The target is a DUF2116 family Zn-ribbon domain-containing protein from unclassified Candidatus Bathyarchaeota.

Target sequence: MAEAAGRWVKLRGYVCIVCGKKMWATRKPEFCVKCKSNVIRKTKEYRLACDNRACKHNSEGRYCKLKEPRIEGGECLSFEPREKK

The binder is an antibody Fv with this starting sequence: VH: EVQLQESGPSLVKPSQTLSLTCSVTGDSSDIIVWSWIRKFPGNKLEYMGYILFDGDTYYHPSLKSRISITRDTSKNQYYLQLNSVTTEDTATYYCASNAGQVWGAGTTVTVSS VL: DIVLTQSPATLSVTPGDSVSLSCRASQSIGTSLHWYQQKSHESPRLLIKYASTLESGIPSRFSGSGSGTDFTLSINSVETEDFGMYFCQQVRSLPFTFGGGTKLEIK

Computed backbone of the complex, before any changes:
């Protein structure tokens, strides 16, 4: 199945020109989630949706904080475990 | 809180290039869109264009042939360059966040021989 | 470009009066209209966003209404600090455009 069934989904950056809100989606939002403006532009950024909470680079089980995580053969080479007590 | 301050020459001769700097202080980490807006004598405002955090730009169609908006991220500065100016470019120039959320103090530029 | 027409050009009032300023768009912009105040020797200040949403820190005597092509900024009981220029701006499509302004002055 597609990467949506796997661990990672590639998100494209978008920005509301009116209020500056950054958004991350697979395709252009119709409206800004903050101010409801329809003046939305695609940016040059990408983010990976990632559910691996064990990784120190993971934000709340939702996405990777790294700009360009290295993924090869279905495995994240940029994985670093969170510190445990 | 963010503060914007424009700087540059107050007098420019016709046919020369107008160059202005927007210096940003305070917490600007959430500001993604940086705009230039000018106000002509007689209180007419014109949205000139923007630069995004990633360097992508937009220019008003009437200015596209002679405007350039650039940035230096290490200095937290944004630049306006307007080529081949005429007396009709006499205005107060503002930088602003987003569509006009926060404005700089403005700098008045006169184009005259 | 979307043209915004503000009226009246000048409005002379006594402090304590209530006033309304008009902004009309050349085509529908929904509620994508901002209002700004600019006093002498100051930069513009955002008052109202999206036709009716009061910006944080702006006195409640300011309010906005309208949608589509007709918009109104209202000032309930004008104070001496309110005199100056008022501009509307459409944020529906690029290039964003401004109205010609209304000057609010003391009678």
């Amino acid at each position: 199945m597609a990467e949506a069934a796997g661990r990672w989904v590639k998100l494209r950056g978008y920005v509301c020109i009116v209020c500056g809100k950054k958004m991350w989606a697979t395709r252009k939002p119709e409206f800004c989630v903050k101010c409801k403006s329809n003046v939305i532009r695609k940016t040059k950024e990408y983010r990976l949706a990632c559910d691996n909470r064990a990784c120190k680079h993971n934000s709340e089980g939702r996405y990777c904080k790294l700009k360009e995580p290295r993924i090869e053969g279905g495995e994240c080479l940029s994985f670093e475990p969170r510190e445990k007590k | 809180e963010v503060q914007l301050q424009e700087s540059g020459p107050s007098l420019v001769k016709p046919s020369q290039t107008l160059s202005l700097t927007c210096s940003v202080t305070g917490d600007s980490s959430d500001i993604i869109v940086w705009s230039w807006i000018r106000k002509f004598p007689g209180n007419k405002l014109e949205y000139m264009g923007y630069i995004l955090f990633d360097g992508d730009t937009y220019y008003h169609p009437s200015l596209k042939s002679r405007i350039s908006i650039t940035r230096d991220t290490s200095k937290n500065q944004y630049y306006l360059q307007l080529n081949s100016v005429t007396t009709e470019d006499t205005a107060t120039y503002y930088c602003a966040s987003n569509a006009g959320q926060v404005w700089g103090a403005g700098t008045t530029v006169t184009v005259s021989s | 470009d979307i043209v915004l027409t503000q009226s009246p050009a000048t409005l002379s009032v006594t402090p304590g009066d209530s006033v309304s300023l008009s902004c009309r768009a050349s085509q529908s912009i929904g509620t994508s209209l901002h209002w700004y105040q600019q006093k002498s020797h100051e930069s513009p200040r955002l008052l109202i966003k999206y036709a009716s949403t009061l910006e944080s820190g702006i006195p409640s005597r300011f309010s906005g209404s309208g949608s589509g092509t007709d918009f109104t900024l209202s000032i309930n009981s004008v104070e001496t600090e309110d005199f100056g220029m008022y501009f509307c701006q459409q944020v529906r499509s690029l290039p964003f455009t401004f109205g010609g302004g209304t000057k609010l002055e003391i009678k």

The site spans strands and loops, including the largely nonpolar stretch from Val15 to Gly20 and the charged Lys21, Lys22, Lys44 and Glu45. Binder residues are marked heavy or light, and all others are the target's. Numbering is sequential along each chain. All structures and binding effects are computed, not measured, with outcomes reflecting how a structure prediction model rates the interface.

## Variant 1

What happens on changing heavy Asn98 to Arg, in CDR-H3?

Result: The variant is predicted to bind more weakly. Arginine keeps the hydrogen bond to the Cys19 backbone and reaches Val18, but heavy Ala99 loses its packing there. The longer side chain may crowd its neighbor.

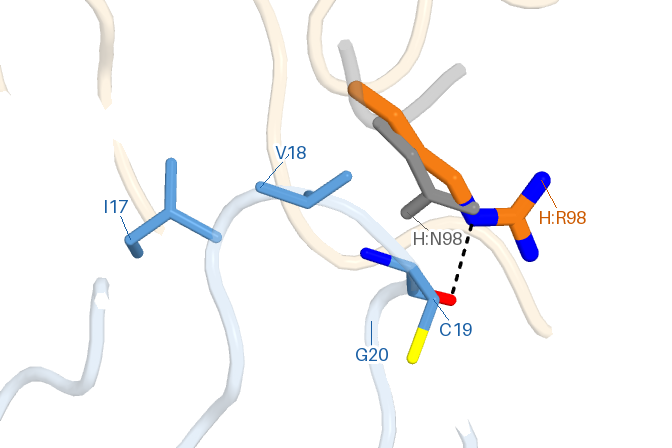
Heavy Asn98 to Arg beside target Val18 and Cys19, with the old side chain gray, the new orange and target residues blue. Throughout, dashed lines are the polar contacts of just the one model drawn; only those that persist from model to model count as bonds in the text.

## Variant 2

How does heavy Asn98 to Lys fare with light Leu94 to His, in CDR-L3?

Result: The pair is inferior by the score. Both positions keep their partners, Cys19 and Val39 respectively. Polar bonds form with Arg41, but heavy Ala99 and light Phe96 stop packing against Val18, which may outweigh that gain.

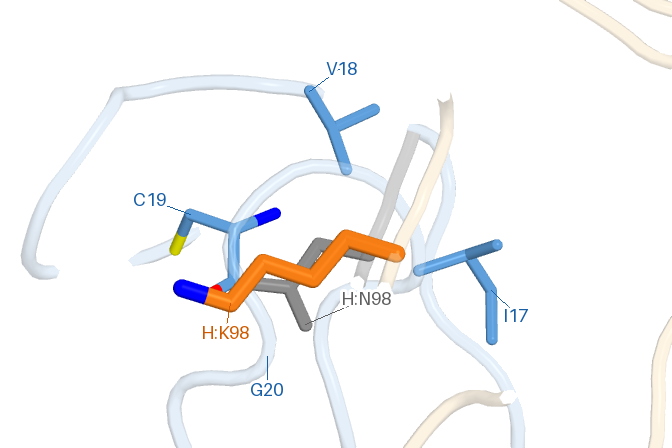
Heavy Asn98 to Lys near target Val18 and Cys19.

## Variant 3

What does heavy Ile32 to Gly do in CDR-H1?

Result: It is predicted to stabilize the complex and joins the parent sequence. Glycine gives up most of isoleucine's contact with Val15, Gly20 and Lys22. However, heavy Ser29 gains a backbone hydrogen bond to Lys22, heavy Phe53 reaches Val15, and heavy Asp56 rests against Lys44. Removing bulk plausibly lets the loops settle closer.

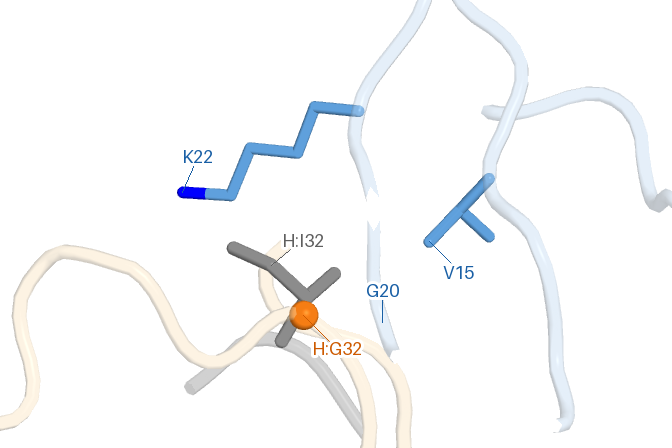
Heavy Ile32 to Gly with target Val15, Gly20 and Lys22.

## Variant 4

What follows from heavy Asn98 to Leu plus light Phe96 to Leu, in CDR-L3?

Result: Binding is less likely, by the model. Heavy Leu98 has no polar side chain to bond to Cys19, and heavy Ala99 loses its backbone bond with Val18. Light Leu96 only grazes Ile17, where the ring met both Ile17 and Val39. Either substitution could be responsible.

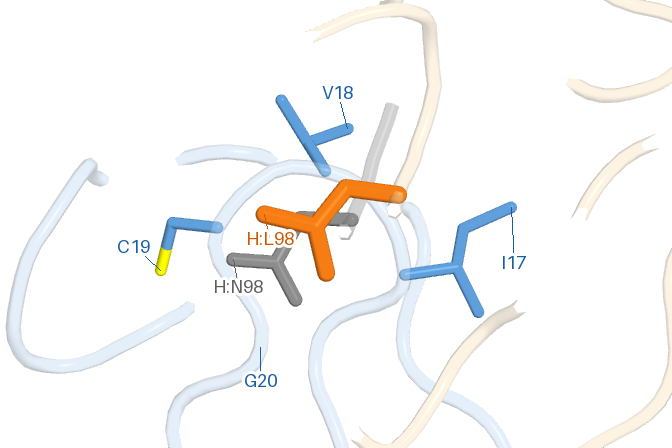
Heavy Asn98 to Leu beside target Val18 and Cys19.

## Variant 5

How about heavy Asp56 to Ser, in CDR-H2, with light Phe96 to Gly?

Result: This variant is far inferior by the score. It has no reliable modelled placement, so new contacts cannot explain why. The substitutions remove a salt bridge to Lys44 and a ring that covered Ile17 and Val39.

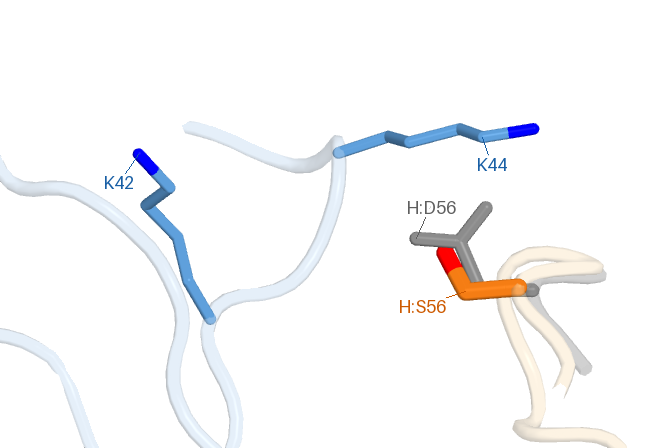
Heavy Asp56 to Ser with target Lys42 and Lys44.

## Variant 6

What is the effect of heavy Ala99 to Ser, in CDR-H3?

Result: Predicted binding is about the same, so the parent sequence stands. Serine keeps alanine's Val18 contacts and adds a hydrogen bond to that backbone, perhaps only repaying the cost of taking its hydroxyl out of water.

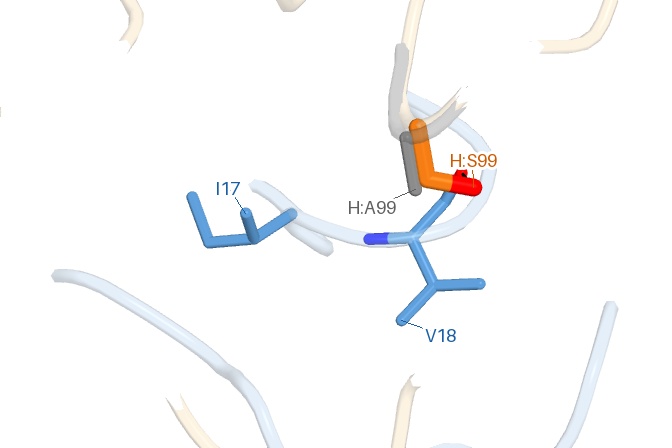
Heavy Ala99 to Ser beside target Ile17 and Val18.

## Variant 7

What comes of heavy Tyr50 to His and light Tyr50 to Gly, in each chain's second CDR?

Result: The score hardly moves, and neither is kept. Histidine preserves the Ile17 contact. Glycine abandons Val18, Cys35 and Ser37, suggesting that the light-chain tyrosine is dispensable here.

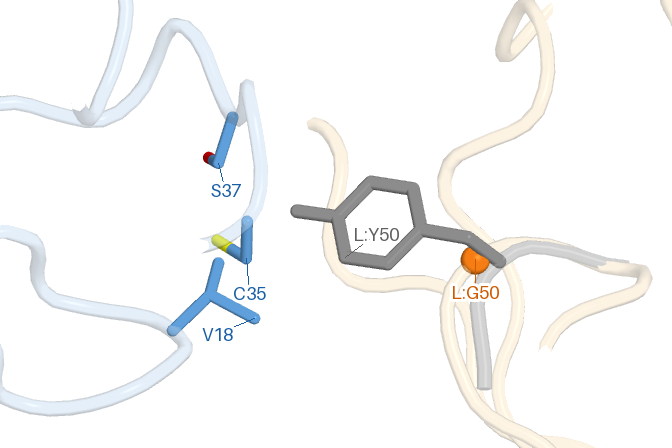
Light Tyr50 to Gly with target Val18, Cys35 and Ser37.

## Variant 8

How does heavy Phe53 to Trp, in CDR-H2, combine with heavy Asn98 to His?

Result: Together they are predicted to destabilize the complex. Both retain their contacts, with tryptophan adding a hydrogen bond to Glu45 and histidine touching Gly20. Yet heavy Ser29 loses its bond to Lys22, so the larger rings may shift the fit.

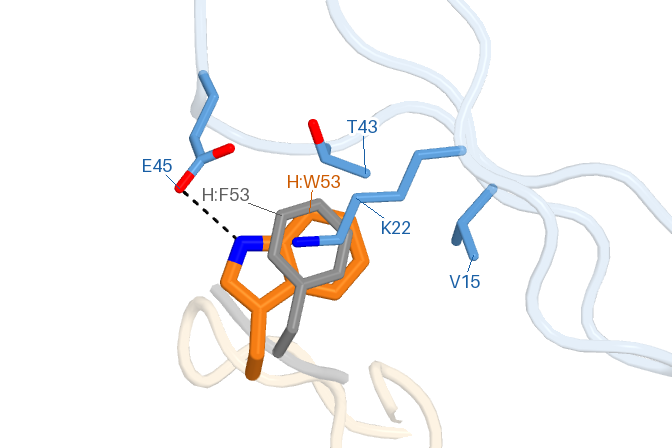
Heavy Phe53 to Trp among target Val15, Lys22, Thr43 and Glu45.

## Variant 9

What do heavy Asn98 to Gly and heavy Gln101 to Leu do in CDR-H3?

Result: The variant is predicted to bind more tightly and becomes the parent sequence. Glycine surrenders the hydrogen bond to Cys19, while leucine, replacing a glutamine with no lasting contact, lies against that cysteine. Heavy Asp30 gains a salt bridge to Lys21, and heavy Val33 meets Val15. Extra room and nonpolar contact may both help, but their shares are unresolved.

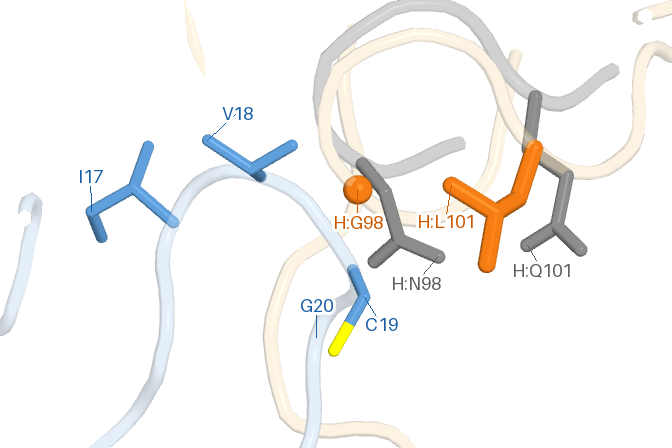
Heavy Asn98 to Gly and heavy Gln101 to Leu along target Ile17 through Gly20.

## Variant 10

What if heavy Asp56 to Ser accompanies heavy Ala99 to Ser?

Result: Binding is about as likely, by the model, and neither is adopted. The Lys44 salt bridge disappears and a hydrogen bond to the Val18 backbone appears. These effects could be small or could cancel.

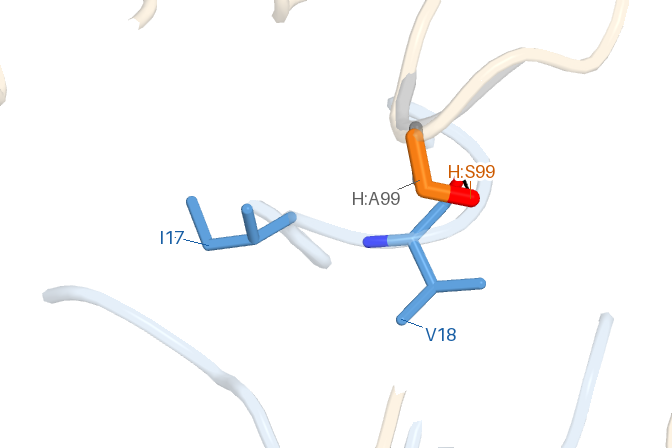
Heavy Ala99 to Ser near target Ile17 and Val18.

## Variant 11

And heavy Asp56 to Ser alone?

Result: It is roughly level by the score, leaving the parent sequence unchanged. Nothing replaces the Lys44 salt bridge, which therefore seems to contribute little. This implicates light Phe96 to Gly in variant 5, although the background differs.

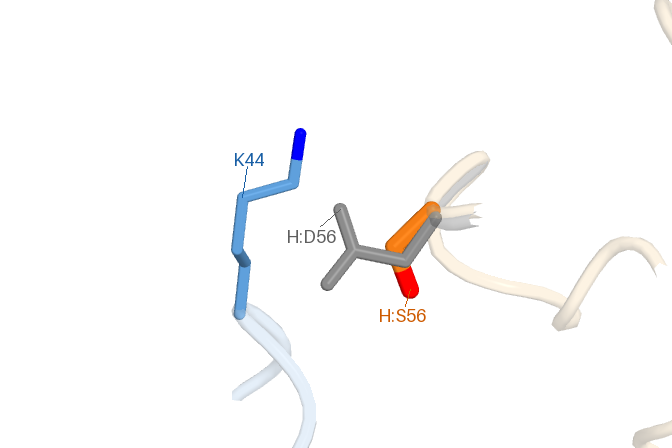
Heavy Asp56 to Ser with target Lys44.

## Variant 12

How do heavy Gly32 to Ala and light Phe96 to His fare?

Result: The variant is much less likely to bind, by the model, and cannot be placed reliably. In the parent sequence, the glycine bonds backbone to backbone with Gly20 and the phenylalanine touches Ile17. A methyl could crowd the first contact, or a polar ring could disturb the second.

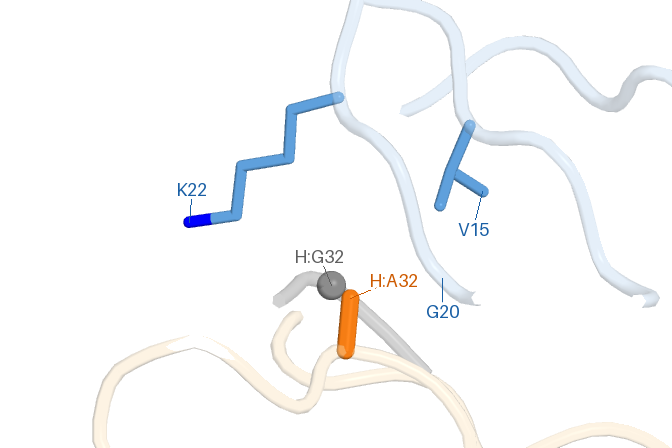
Heavy Gly32 to Ala with target Val15, Gly20 and Lys22.

## Variant 13

What follows from heavy Gly98 to Arg?

Result: Much weaker binding is predicted. Where glycine only brushed the target, arginine bonds to the Cys19 backbone but brings positive charge near Lys34. Heavy Ser29 and heavy Asp30 lose their bonds to Lys22 and Lys21. Bulk and repulsion probably outweigh new light-chain contacts with Asn38 and Val39.

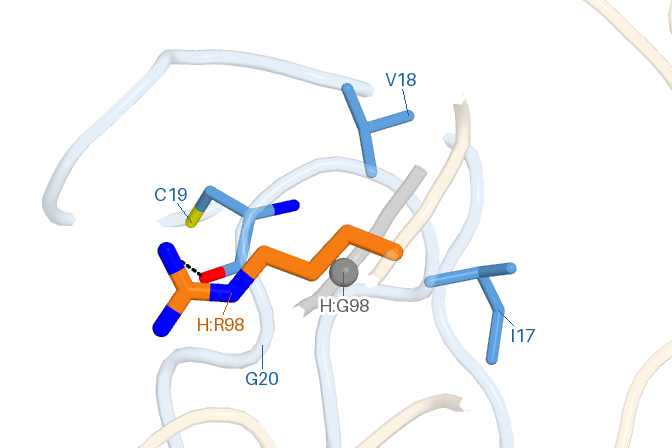
Heavy Gly98 to Arg beside target Val18 and Cys19.

## Variant 14

What does heavy Asp56 to Trp do?

Result: Predicted stability is essentially unchanged, and the parent sequence stays. The ring lies against Lys44 in place of the salt bridge, while heavy Asp30 releases Lys21. This position appears tolerant of both size and loss of charge.

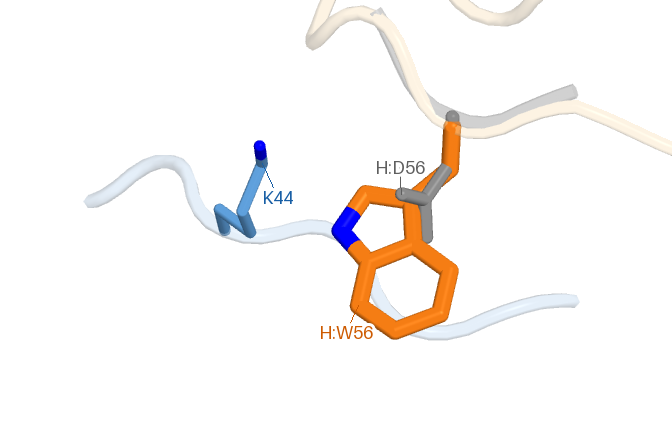
Heavy Asp56 to Trp beside target Lys44.

## Variant 15

How about heavy Gly98 to Asp with light Phe96 to Tyr?

Result: The pair is predicted to destabilize the complex greatly, leaving no trustworthy structure to inspect. Both add polar groups near the nonpolar Ile17, where burial could be costly, but neither is tested alone.

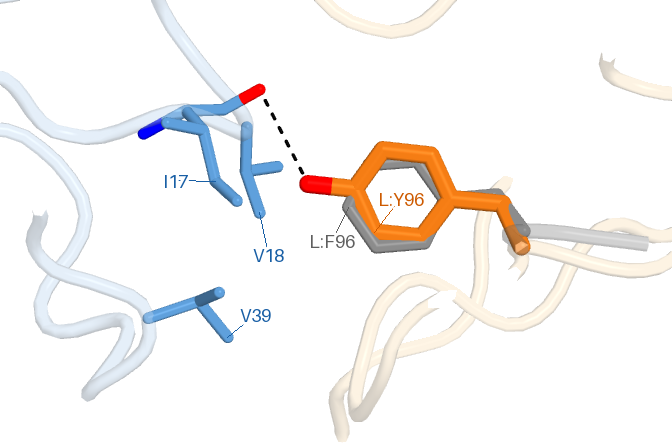
Light Phe96 to Tyr with target Ile17, Val18 and Val39.

## Variant 16

What is the effect of heavy Asp54 to His, in CDR-H2?

Result: It is inferior by the score. Histidine still touches Thr43, Lys44 and Glu45 but lacks aspartate's hydrogen bond to the Lys44 backbone, suggesting that the short acceptor suits this spot.

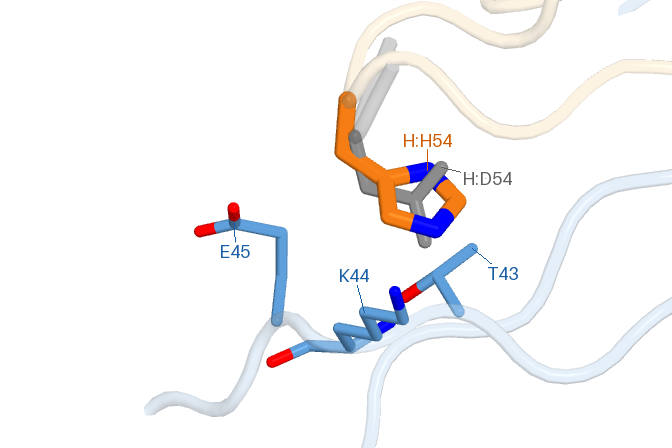
Heavy Asp54 to His beside target Thr43, Lys44 and Glu45.

## Variant 17

What comes of heavy Phe53 to Ile?

Result: The model predicts weaker binding. Phenylalanine spans Val15, Lys22, Trp24, Thr43 and Glu45, whereas isoleucine reaches only Lys22, and heavy Leu52 also loses Val15. A smaller, branched side chain apparently cannot cover this patch.

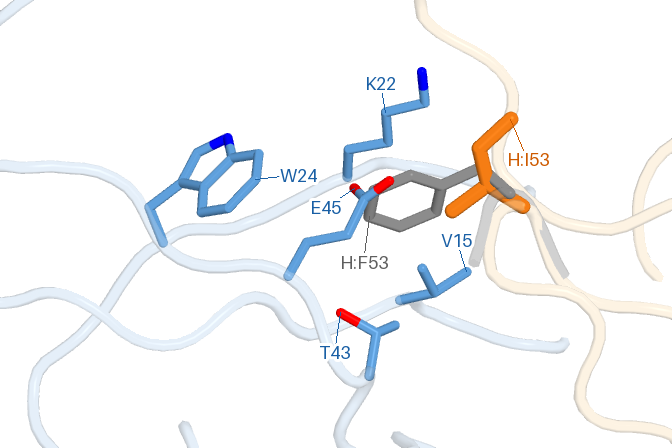
Heavy Phe53 to Ile among target Val15, Lys22, Trp24, Thr43 and Glu45.

## What the predictions favor

Variant 9 is the best overall, far superior to the start by the score, with a moderately confident predicted interface. It carries heavy Ile32 to Gly, heavy Asn98 to Gly and heavy Gln101 to Leu.

Final sequence: VH: EVQLQESGPSLVKPSQTLSLTCSVTGDSSDIGVWSWIRKFPGNKLEYMGYILFDGDTYYHPSLKSRISITRDTSKNQYYLQLNSVTTEDTATYYCASGAGLVWGAGTTVTVSS VL: DIVLTQSPATLSVTPGDSVSLSCRASQSIGTSLHWYQQKSHESPRLLIKYASTLESGIPSRFSGSGSGTDFTLSINSVETEDFGMYFCQQVRSLPFTFGGGTKLEIK

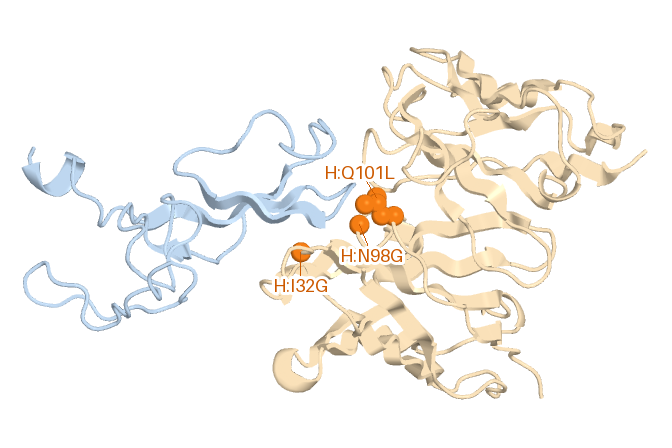
The final complex, with the target pale blue, the binder pale orange and side chains differing from the start as orange spheres.

The predictions favor a close backbone approach to the stretch from Ile17 to Gly20, with glycine at heavy 32 and, as a pair, glycine at heavy 98 and leucine at heavy 101. Heavy Gly32 and heavy Ala99 supply backbone hydrogen bonds. Nearby, they favor phenylalanine at heavy 53 across the Val15 patch and aspartate at heavy 54 for the Lys44 backbone. Light Phe96 against Ile17 seems worth keeping, though it is never changed alone. Heavy 56 is permissive, heavy 99 accepts serine, and position 50 of both chains tolerates the substitutions tried.

The models disfavor arginine at heavy 98, and probably other large side chains there, along with bulk at heavy 32 and loss of the ring at heavy 53. An extra hydrogen bond is no assurance of better predicted binding, especially if it comes at the expense of this close fit.